# Fitting an antibody to Immunity protein 8

A methionine at the very start of the chain marks this site on Immunity protein 8, from Actinomycetes. All structures and binding effects here are predictions, made by evaluating modelled interfaces rather than by measurement.

Target: MAIEYRLTLAGDIPLERVAELVSPEGFEESALPGYPRLLGADLQDTSGYTVSIYGGSDGYFDAEDDDGTQWEWEPDRHVNLVFHMPKDDPSGRSVPDMVRAVARVLAGRPEDAALVLNGNWLLLTRIAGILRRHRHAWWDNYGINDIFL

Starting antibody Fv: VH: DVQLQESGPSLVKPSQTLSLTCSVTGDSIEEGMNSWIRKFPGNRLEYMGYVFFVGPTFYNPSLKSRISITRDTSKNQYYLDLNSVTTEDTATYYCANDDADYWGQGTLVTVSA VL: DIVLTQSPATLSVTPGNSVSLSCRASQSIFGYLHWYQQKSHESPRLLIKYASKLASGIPSRFSGSGSGTDFTLSINSVETEDFGMYFCQQDFSVPDTFGGGTKLEIK

Backbone model:
């Protein structure tokens, strides 16, 4: 079962600036000729996940909020960080580490942002400087509410 | 030990809804994750979708307008509904737990007029 | 979708010999590759997870290797119970995908 968390930041942000925040130990470019740039960071040994980083334009994103209402967001230029989670995580550390990496990126960048699970569940937004957690039961389950106090 | 068992019709007519049940014994599904996978004639396998305890249901985009995966924790069961079936939906259908470590025995469903 | 290409489609082997089965991904999936065995009239059985980690209860004659795009399942000294289908599967990105399978048969 694939588990993907996508952090999207609004803006024309250099991919390297975001990649340095999520993976200060390094990252690689893996895009094919004729395709958009794609950076990858392998954090499996330290955090259990990998990260894909790429930009886009004409962004349209949606997700389901806590009450089942559809949340929609239309950033023009944007950057995506997709966290590819491990199938087996015996330490239970991967999700907390992913959220801490998200916190580092948000501390290093001022742009509007959203975190969405598997293209469906809205977990976190920062819009006009206002940070909001969504799906509080998800945050409680992982014991990570204090990361964004 | 955890066991999974698929049940439902073995024959379905085109345009009907295919409905299958996955019964789980040996553990509660309240905090479980479960998948539906099918194997076509010719040995092609397809992940149809999965449901998470702490996350959204995922549907394969090839099926998203036709598929529904649900659960009933009081009966310890998962369900698959596939609408508007055609002969191309003839396959052996499996339910599987977390990351497909345990699979049911599978049930062959034939779609035929 | 990430395409997994398995080769060869059929592999004939005399019991006691060793074999290697190939799975190639259409893009890097790092180590997010799993191997399954399916014998006739049985459900698939997980053999190897994360490219190289042996699943519980699987004999040590099975091993896996590779990362990125190229992956190998090895069976050291094939036994008669090992004949059947072998599938690779990725869970790096949605949707999860399977390879087309390799049939291991007696020579």
């Amino acid at each position: 079962m694939a588990i993907e968390y996508r952090l999207t930041l609004a803006g024309d942000i250099p991919l390297e600036r975001v990649a340095e925040l999520v993976s200060p130990e390094g990252f690689e470019e893996s895009a094919l000729p004729g395709y958009p740039r794609l950076l990858g960071a392998d954090l499996q040994d330290t955090s259990g996940y990998t990260v894909s980083i790429y930009g886009g334009s004409d962004g349209y994103f949606d997700a389901e909020d806590d009450d089942g209402t559809q949340w929609e967001w239309e950033p023009d230029r944007h950057v995506n960080l997709v966290f590819h989670m491990p199938k087996d995580d015996p330490s239970g550390r991967s999700v907390p580490d992913m959220v801490r990496a998200v916190a580092r990126v948000l501390a290093g960048r001022p742009e509007d942002a959203a975190l969405v699970l598997n293209g469906n569940w809205l977990l976190l937004t920062r819009i006009a400087g206002i940070l909001r957690r969504h799906r509080h039961a998800w945050w409680d389950n992982y014991g990570i509410n204090d990361i964004f106090l | 030990d955890v066991q999974l068992q698929e049940s439902g019709p073995s024959l379905v007519k085109p345009s009907q809804t295919l409905s299958l049940t996955c019964s789980v014994t040996g553990d509660s599904i309240e905090e479980g994750m479960n998948s539906w996978i099918r194997k076509f004639p010719g040995n092609r396998l397809e992940y149809m979708g999965y449901v998470f305890f702490v996350g959204p249901t995922f549907y394969n985009p090839s099926l998203k307008s036709r598929i529904s995966i649900t659960r009933d924790t009081s009966k310890n069961q998962y369900y698959l509904d596939l609408n508007s079936v055609t002969t191309e939906d003839t396959a052996t259908y499996y339910c599987a737990n977390d990351d497909a470590d345990y699979w049911g025995q599978g049930t062959l469903v034939t779609v035929s007029a | 979708d990430i395409v997994l290409t398995q080769s060869p489609a059929t592999l004939s082997v005399t019991p006691g010999n060793s074999v290697s089965l190939s799975c190639r991904a259409s893009q890097s999936i790092f180590g997010y590759l799993h191997w399954y065995q399916q014998k006739s009239h049985e459900s698939p059985r997980l053999l190897i997870k994360y490219a190289s980690k042996l699943a519980s209860g699987i004999p040590s004659r099975f091993s896996g290797s590779g990362s990125g795009t190229d992956f190998t399942l090895s069976i050291n000294s094939v036994e008669t119970e090992d004949f059947g289908m072998y599938f690779c599967q990725q869970d790096f990105s949605v949707p999860d995908t399977f390879g087309g399978g390799t049939k291991l048969e007696i020579k």

Numbering is sequential along each chain. Antibody residues are labelled heavy or light; all others are the target's. Each mutant is compared with the parent sequence, the best design so far.

## 1. Heavy 55 and 97

Problem: Heavy Gly55 grazes Trp121, and heavy Asn97 grazes Met1. What do heavy Gly55→Val and Asn97→Leu do?

Solution: The mutant ranks about the same, so the parent sequence stays. The valine packs on Ile3 and Leu117, while the leucine finds no steady partner. Contacts lost by heavy Phe52 and Val54 may cancel the gain.

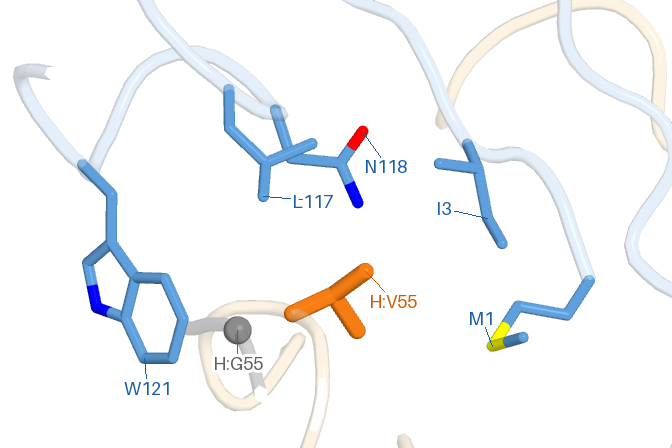
Heavy Gly55→Val near Ile3, Leu117 and Trp121, with old side chain gray, new orange and target blue. In every panel, a dashed line is a polar contact in that particular model; the discussion ignores those that don't recur across predictions.

## 2. Heavy 35, light 92 and 93

Problem: Heavy Ser35 brushes Met1, light Phe92 packs on Thr50 and His84, and light Ser93 hydrogen-bonds to Glu4. How do heavy Ser35→Leu, light Phe92→Ser and light Ser93→Asn fare?

Solution: The mutant is a far poorer predicted binder, with no reliable placement. Losing the aromatic ring against His84 is one possible cause.

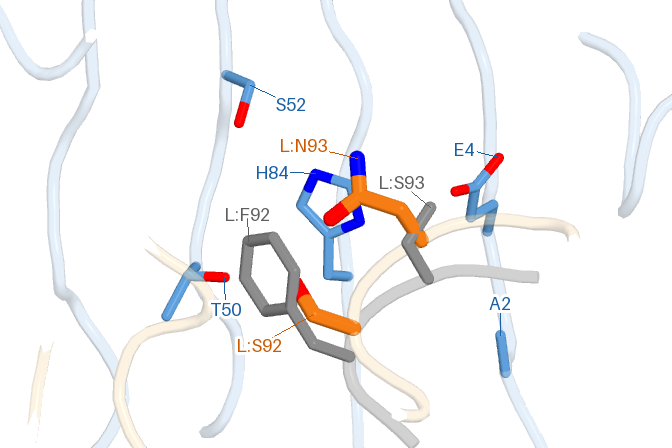
Light Phe92→Ser and Ser93→Asn near Glu4, Thr50 and His84.

## 3. Heavy 54, light 94 and 96

Problem: Heavy Val54 touches Asn141, light Val94 touches Glu4, and light Asp96 hydrogen-bonds to the backbone of Met1 and Ala2. What follows from heavy Val54→Leu, light Val94→Leu and light Asp96→Glu?

Solution: The set is computed to be favorable and becomes the parent sequence. Heavy Leu54 additionally reaches Trp138 and Tyr142. Light Leu94 packs on Ala2 and Asn118 and bonds to Glu4 through its backbone, while light Glu96 keeps the hydrogen bonds. The longer leucines probably bury more surface.

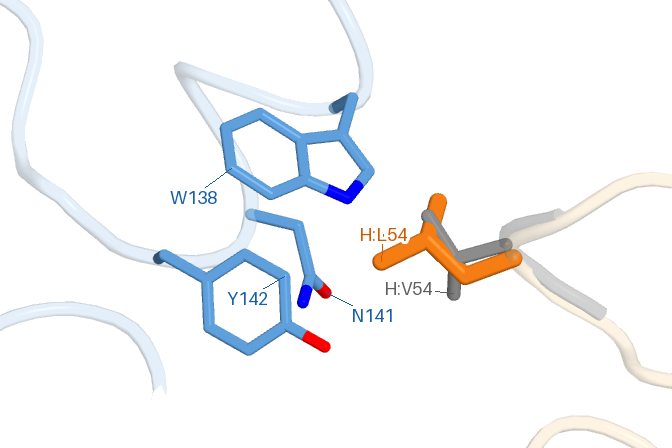
Heavy Val54→Leu beside Trp138, Asn141 and Tyr142.

## 4. Heavy 33, light 30

Problem: Heavy Met33 rests on Met1, and light Phe30 on Gly40, Asp42 and Thr50. What about heavy Met33→Val with light Phe30→Trp?

Solution: This mutant ranks better and is carried forward. The valine has no steady contact, but the tryptophan keeps the old partners and adds Glu28. Its broader ring may cover this polar surface more fully.

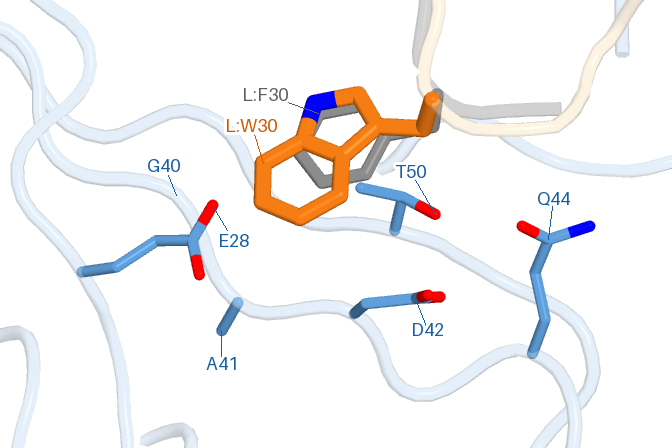
Light Phe30→Trp beside Glu28, Gly40, Asp42 and Thr50.

## 5. Heavy 56 and 58, light 96

Problem: Heavy Pro56 packs on Leu117, Asn120 and Trp121; heavy Phe58 skims Asn118, and light Glu96 skims Ala2. How do heavy Pro56→His, heavy Phe58→Lys and light Glu96→Ala compare?

Solution: The mutant is much less likely to bind, by the model, and has no dependable pose. Histidine may be too large and polar for the patch at Leu117, though the other replacements could contribute.

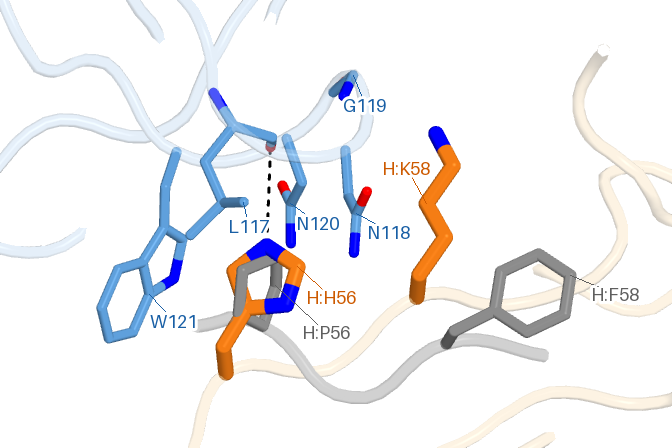
Heavy Pro56→His and Phe58→Lys near Leu117, Asn118 and Trp121.

## 6. Heavy 33 and 99, light 91

Problem: Heavy Val33 lacks a steady partner, heavy Asp99 lies near like-charged Asp88, and light Asp91 hydrogen-bonds to Met1's backbone. What comes of heavy Val33→Gln, heavy Asp99→Tyr and light Asp91→Met?

Solution: The mutant ranks worse. The glutamine packs on Met1 and the tyrosine on Lys87 and Asp88, but light Met91 only grazes the chain's start. Its lost hydrogen bond may outweigh the added packing.

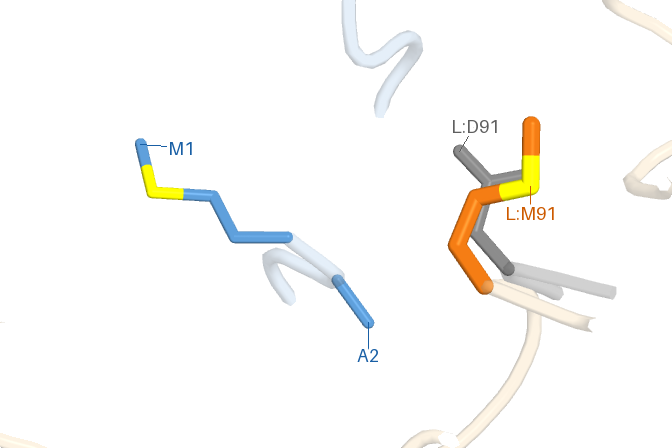
Light Asp91→Met beside Met1 and Ala2.

## 7. Light 32, 93 and 96

Problem: Light Tyr32 packs on Gln44 and hydrogen-bonds to Thr50 and His84; light Ser93 and Glu96 make only glancing contacts. What happens with light Tyr32→Glu, Ser93→Asn and Glu96→Gly?

Solution: They are predicted to destabilize the complex severely. The antibody shifts, light Glu32 meets Met1 instead, and heavy Leu54 leaves the Trp138 helix. The tyrosine ring may help hold the pose.

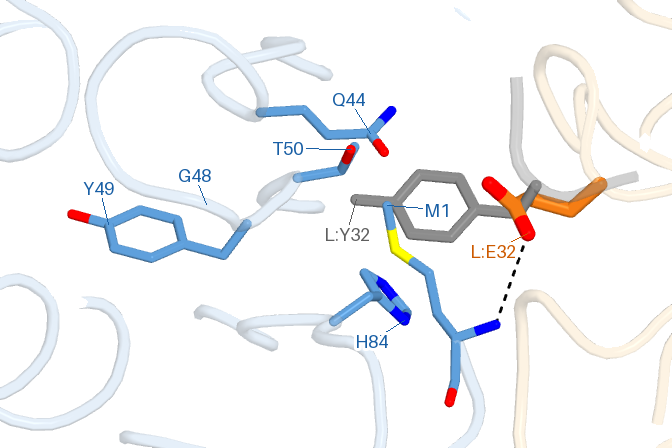
Light Tyr32→Glu with Met1, Gln44, Thr50 and His84.

## 8. Heavy 56, light 92 and 94

Problem: Heavy Pro56 lies against Leu117 and Trp121, light Phe92 against Thr50 and His84, and light Leu94 against Ala2, Glu4 and Asn118. What do heavy Pro56→Lys, light Phe92→Ile and light Leu94→His bring?

Solution: The mutant ranks far worse and cannot be placed with confidence. Three nonpolar contacts change together; a long, charged lysine beside Leu117 is one suspect.

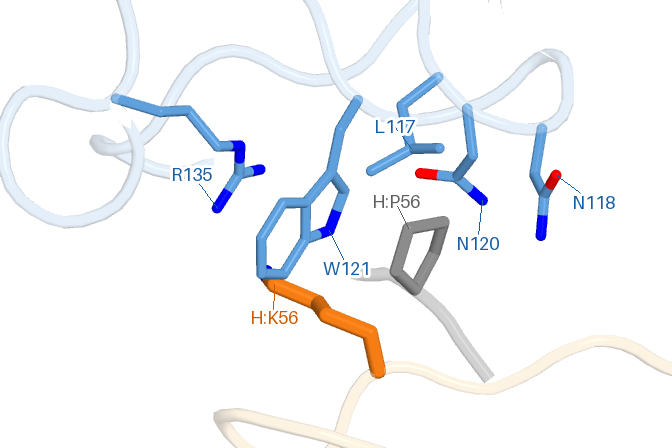
Heavy Pro56→Lys laid onto the parent sequence's pose, near Leu117 and Trp121.

## 9. Heavy 54 and 99

Problem: Heavy Leu54 covers Trp138, Asn141 and Tyr142, while heavy Asp99 sits near Asp88. How does heavy Leu54→Arg with Asp99→Tyr turn out?

Solution: The pair is computed to be unfavorable. The arginine keeps only Tyr142, and the tyrosine packs on Met1. This largely aromatic patch probably prefers a nonpolar partner.

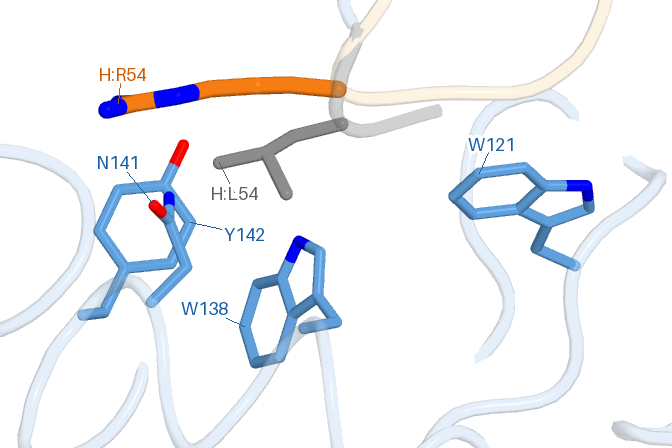
Heavy Leu54→Arg beside Trp138, Asn141 and Tyr142.

## 10. Heavy 50 and 53, light 94

Problem: Heavy Tyr50 hydrogen-bonds to Ala2's backbone and Asn118, heavy Phe53 brushes Asn141, and light Leu94 contacts Ala2, Glu4 and Asn118. What about heavy Tyr50→Phe, heavy Phe53→Asp and light Leu94→Tyr?

Solution: The mutant is a poorer predicted binder. Heavy Phe50 packs on Met1 but has no hydroxyl for hydrogen bonding, and light Tyr94 loses Ala2 and the bond to Glu4. These missing bonds plausibly matter.

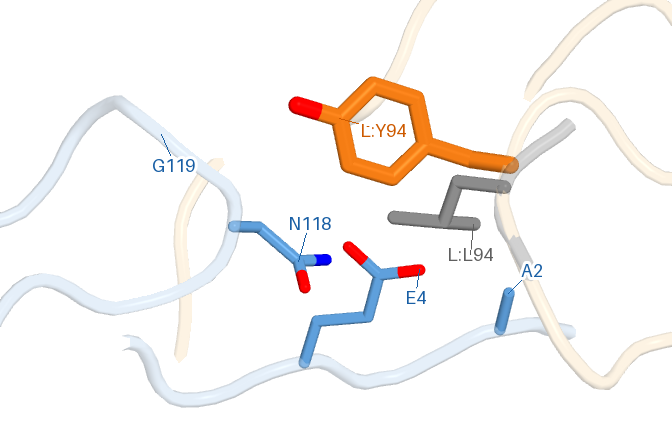
Light Leu94→Tyr near Ala2, Glu4 and Asn118.

## 11. Heavy 55 and 99, light 50

Problem: Heavy Gly55 skims Leu117 and Trp121, heavy Asp99 neighbours Asp88, and light Tyr50 skims Gln44 and Pro86. What results from heavy Gly55→Glu, heavy Asp99→Glu and light Tyr50→Pro?

Solution: The mutant ranks worse. The pose moves, heavy Glu55 meets Ile3, light Pro50 has no steady partner, and heavy Leu54 loses Trp138 and Asn141. A charge beside nonpolar Ile3 may fit badly.

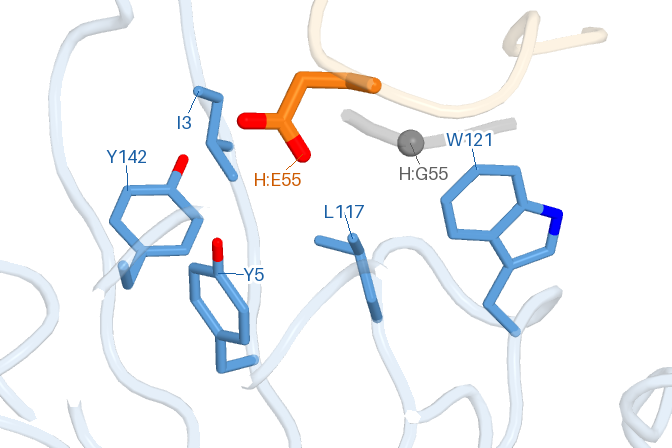
Heavy Gly55→Glu near Ile3, Leu117 and Trp121.

## 12. Heavy 56 and 99, light 32

Problem: Heavy Pro56 contacts Leu117, Asn120 and Trp121, heavy Asp99 is near Asp88, and light Tyr32 bonds to Thr50 and His84. How do heavy Pro56→Val, heavy Asp99→Val and light Tyr32→Phe fare?

Solution: The effect is computed to be roughly neutral, and the parent sequence remains. Heavy Val56 keeps Leu117 and Trp121, heavy Val99 packs on Lys87 and Asp88, and heavy Thr57 gains hydrogen bonds. Light Phe32 loses the tyrosine's bonds, perhaps offsetting those gains.

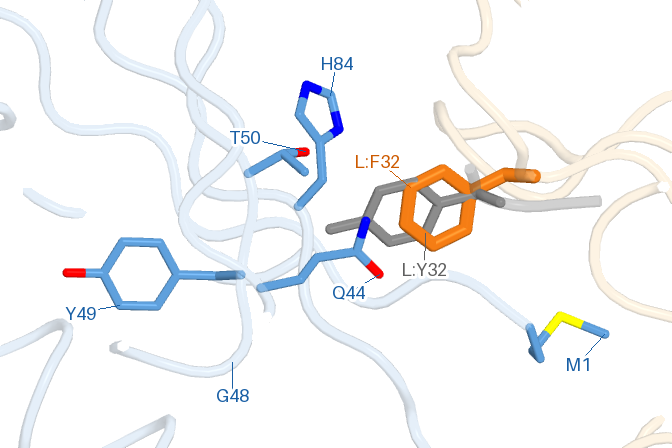
Light Tyr32→Phe near Gln44, Thr50 and His84.

## 13. Heavy 56, 99 and 101

Problem: Heavy Pro56 and Asp99 sit as before, and heavy Asp101 has no steady partner. What do heavy Pro56→Val, Asp99→Ile and Asp101→Gly do?

Solution: They are predicted to stabilize the complex, giving a new parent sequence. The valine packs on Leu117 and Trp121, and the isoleucine on Met1, Lys87 and Asp88; the glycine stays clear. Heavy Thr57 and Asp98 gain backbone hydrogen bonds to Asn118 and Lys87, respectively. Replacing charge repulsion with packing probably helps, this time with light Tyr32 intact.

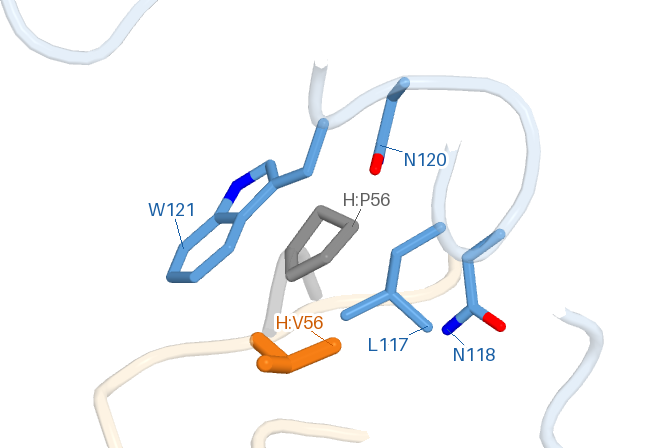
Heavy Pro56→Val beside Leu117, Asn118 and Trp121.

## 14. Heavy 50 and 53, light 93

Problem: Heavy Tyr50 packs on Met1 and bonds to Ala2 and Asn118, heavy Phe53 packs on Asn141, and light Ser93 bonds to Glu4. What follows from heavy Tyr50→Met, heavy Phe53→Thr and light Ser93→Lys?

Solution: The mutant is a much poorer predicted binder. The methionine and threonine make only faint contact, and the lysine rests on His84 instead of pairing with Glu4. Lost rings and hydrogen bonds likely outweigh a new salt bridge from heavy Asp98 to Lys87.

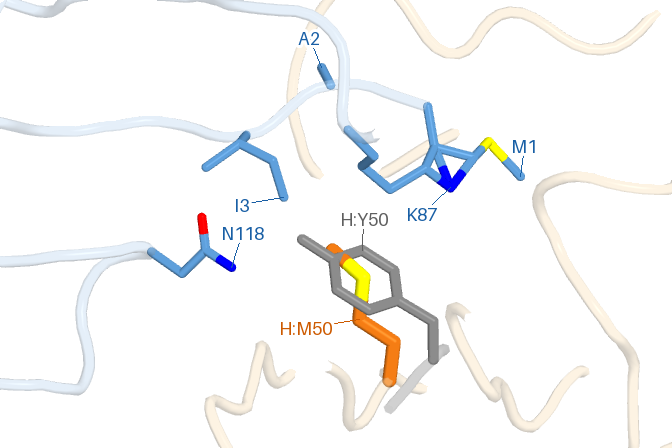
Heavy Tyr50→Met near Met1, Ala2 and Asn118.

## 15. Heavy 50, light 93 and 96

Problem: Heavy Tyr50 and light Glu96 both pack on Met1 and bond to Ala2's backbone, while light Ser93 bonds to Glu4. What about heavy Tyr50→Thr, light Ser93→Trp and light Glu96→Asn?

Solution: The mutant ranks far worse, and no trustworthy pose emerges. Shorter side chains may fail to reach the chain's start, and tryptophan may crowd Glu4.

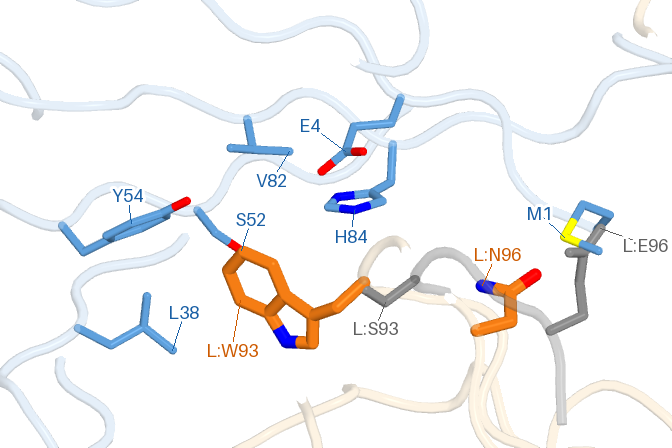
Light Ser93→Trp and Glu96→Asn near Met1, Glu4 and His84.

## What the predictions favor

The best design is mutant 13, which also carries the replacements of mutants 3 and 4. It ranks far better than the start, with a confidently modelled interface.

Final sequence: VH: DVQLQESGPSLVKPSQTLSLTCSVTGDSIEEGVNSWIRKFPGNRLEYMGYVFFLGVTFYNPSLKSRISITRDTSKNQYYLDLNSVTTEDTATYYCANDIAGYWGQGTLVTVSA VL: DIVLTQSPATLSVTPGNSVSLSCRASQSIWGYLHWYQQKSHESPRLLIKYASKLASGIPSRFSGSGSGTDFTLSINSVETEDFGMYFCQQDFSLPETFGGGTKLEIK

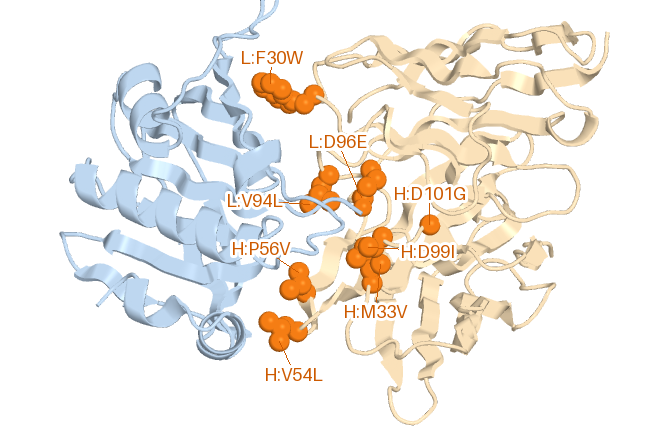
The final complex, with target pale blue, antibody pale orange and changed side chains as orange spheres.

Replacements always come in groups, so individual preferences are inferences. The predictions favor surrounding Met1 and Ala2 with hydrogen-bonding partners: tyrosine at heavy 50 and acidic side chains at light 91 and 96. Nearby, they favor a small serine at light 93 for Glu4 and leucine at light 94.

Moderately sized nonpolar residues suit heavy 54 against Trp138, heavy 56 against Leu117 and Trp121, and heavy 99 beside Lys87 and Asp88. Aromatic rings suit the surface from Asp42 to His84: tryptophan at light 30, tyrosine at light 32 and phenylalanine at light 92.

The predictions argue against charges at heavy 54 to 56, an acid at heavy 99, larger residues at light 93, and giving up the hydrogen bonds of heavy Tyr50 or light Tyr32.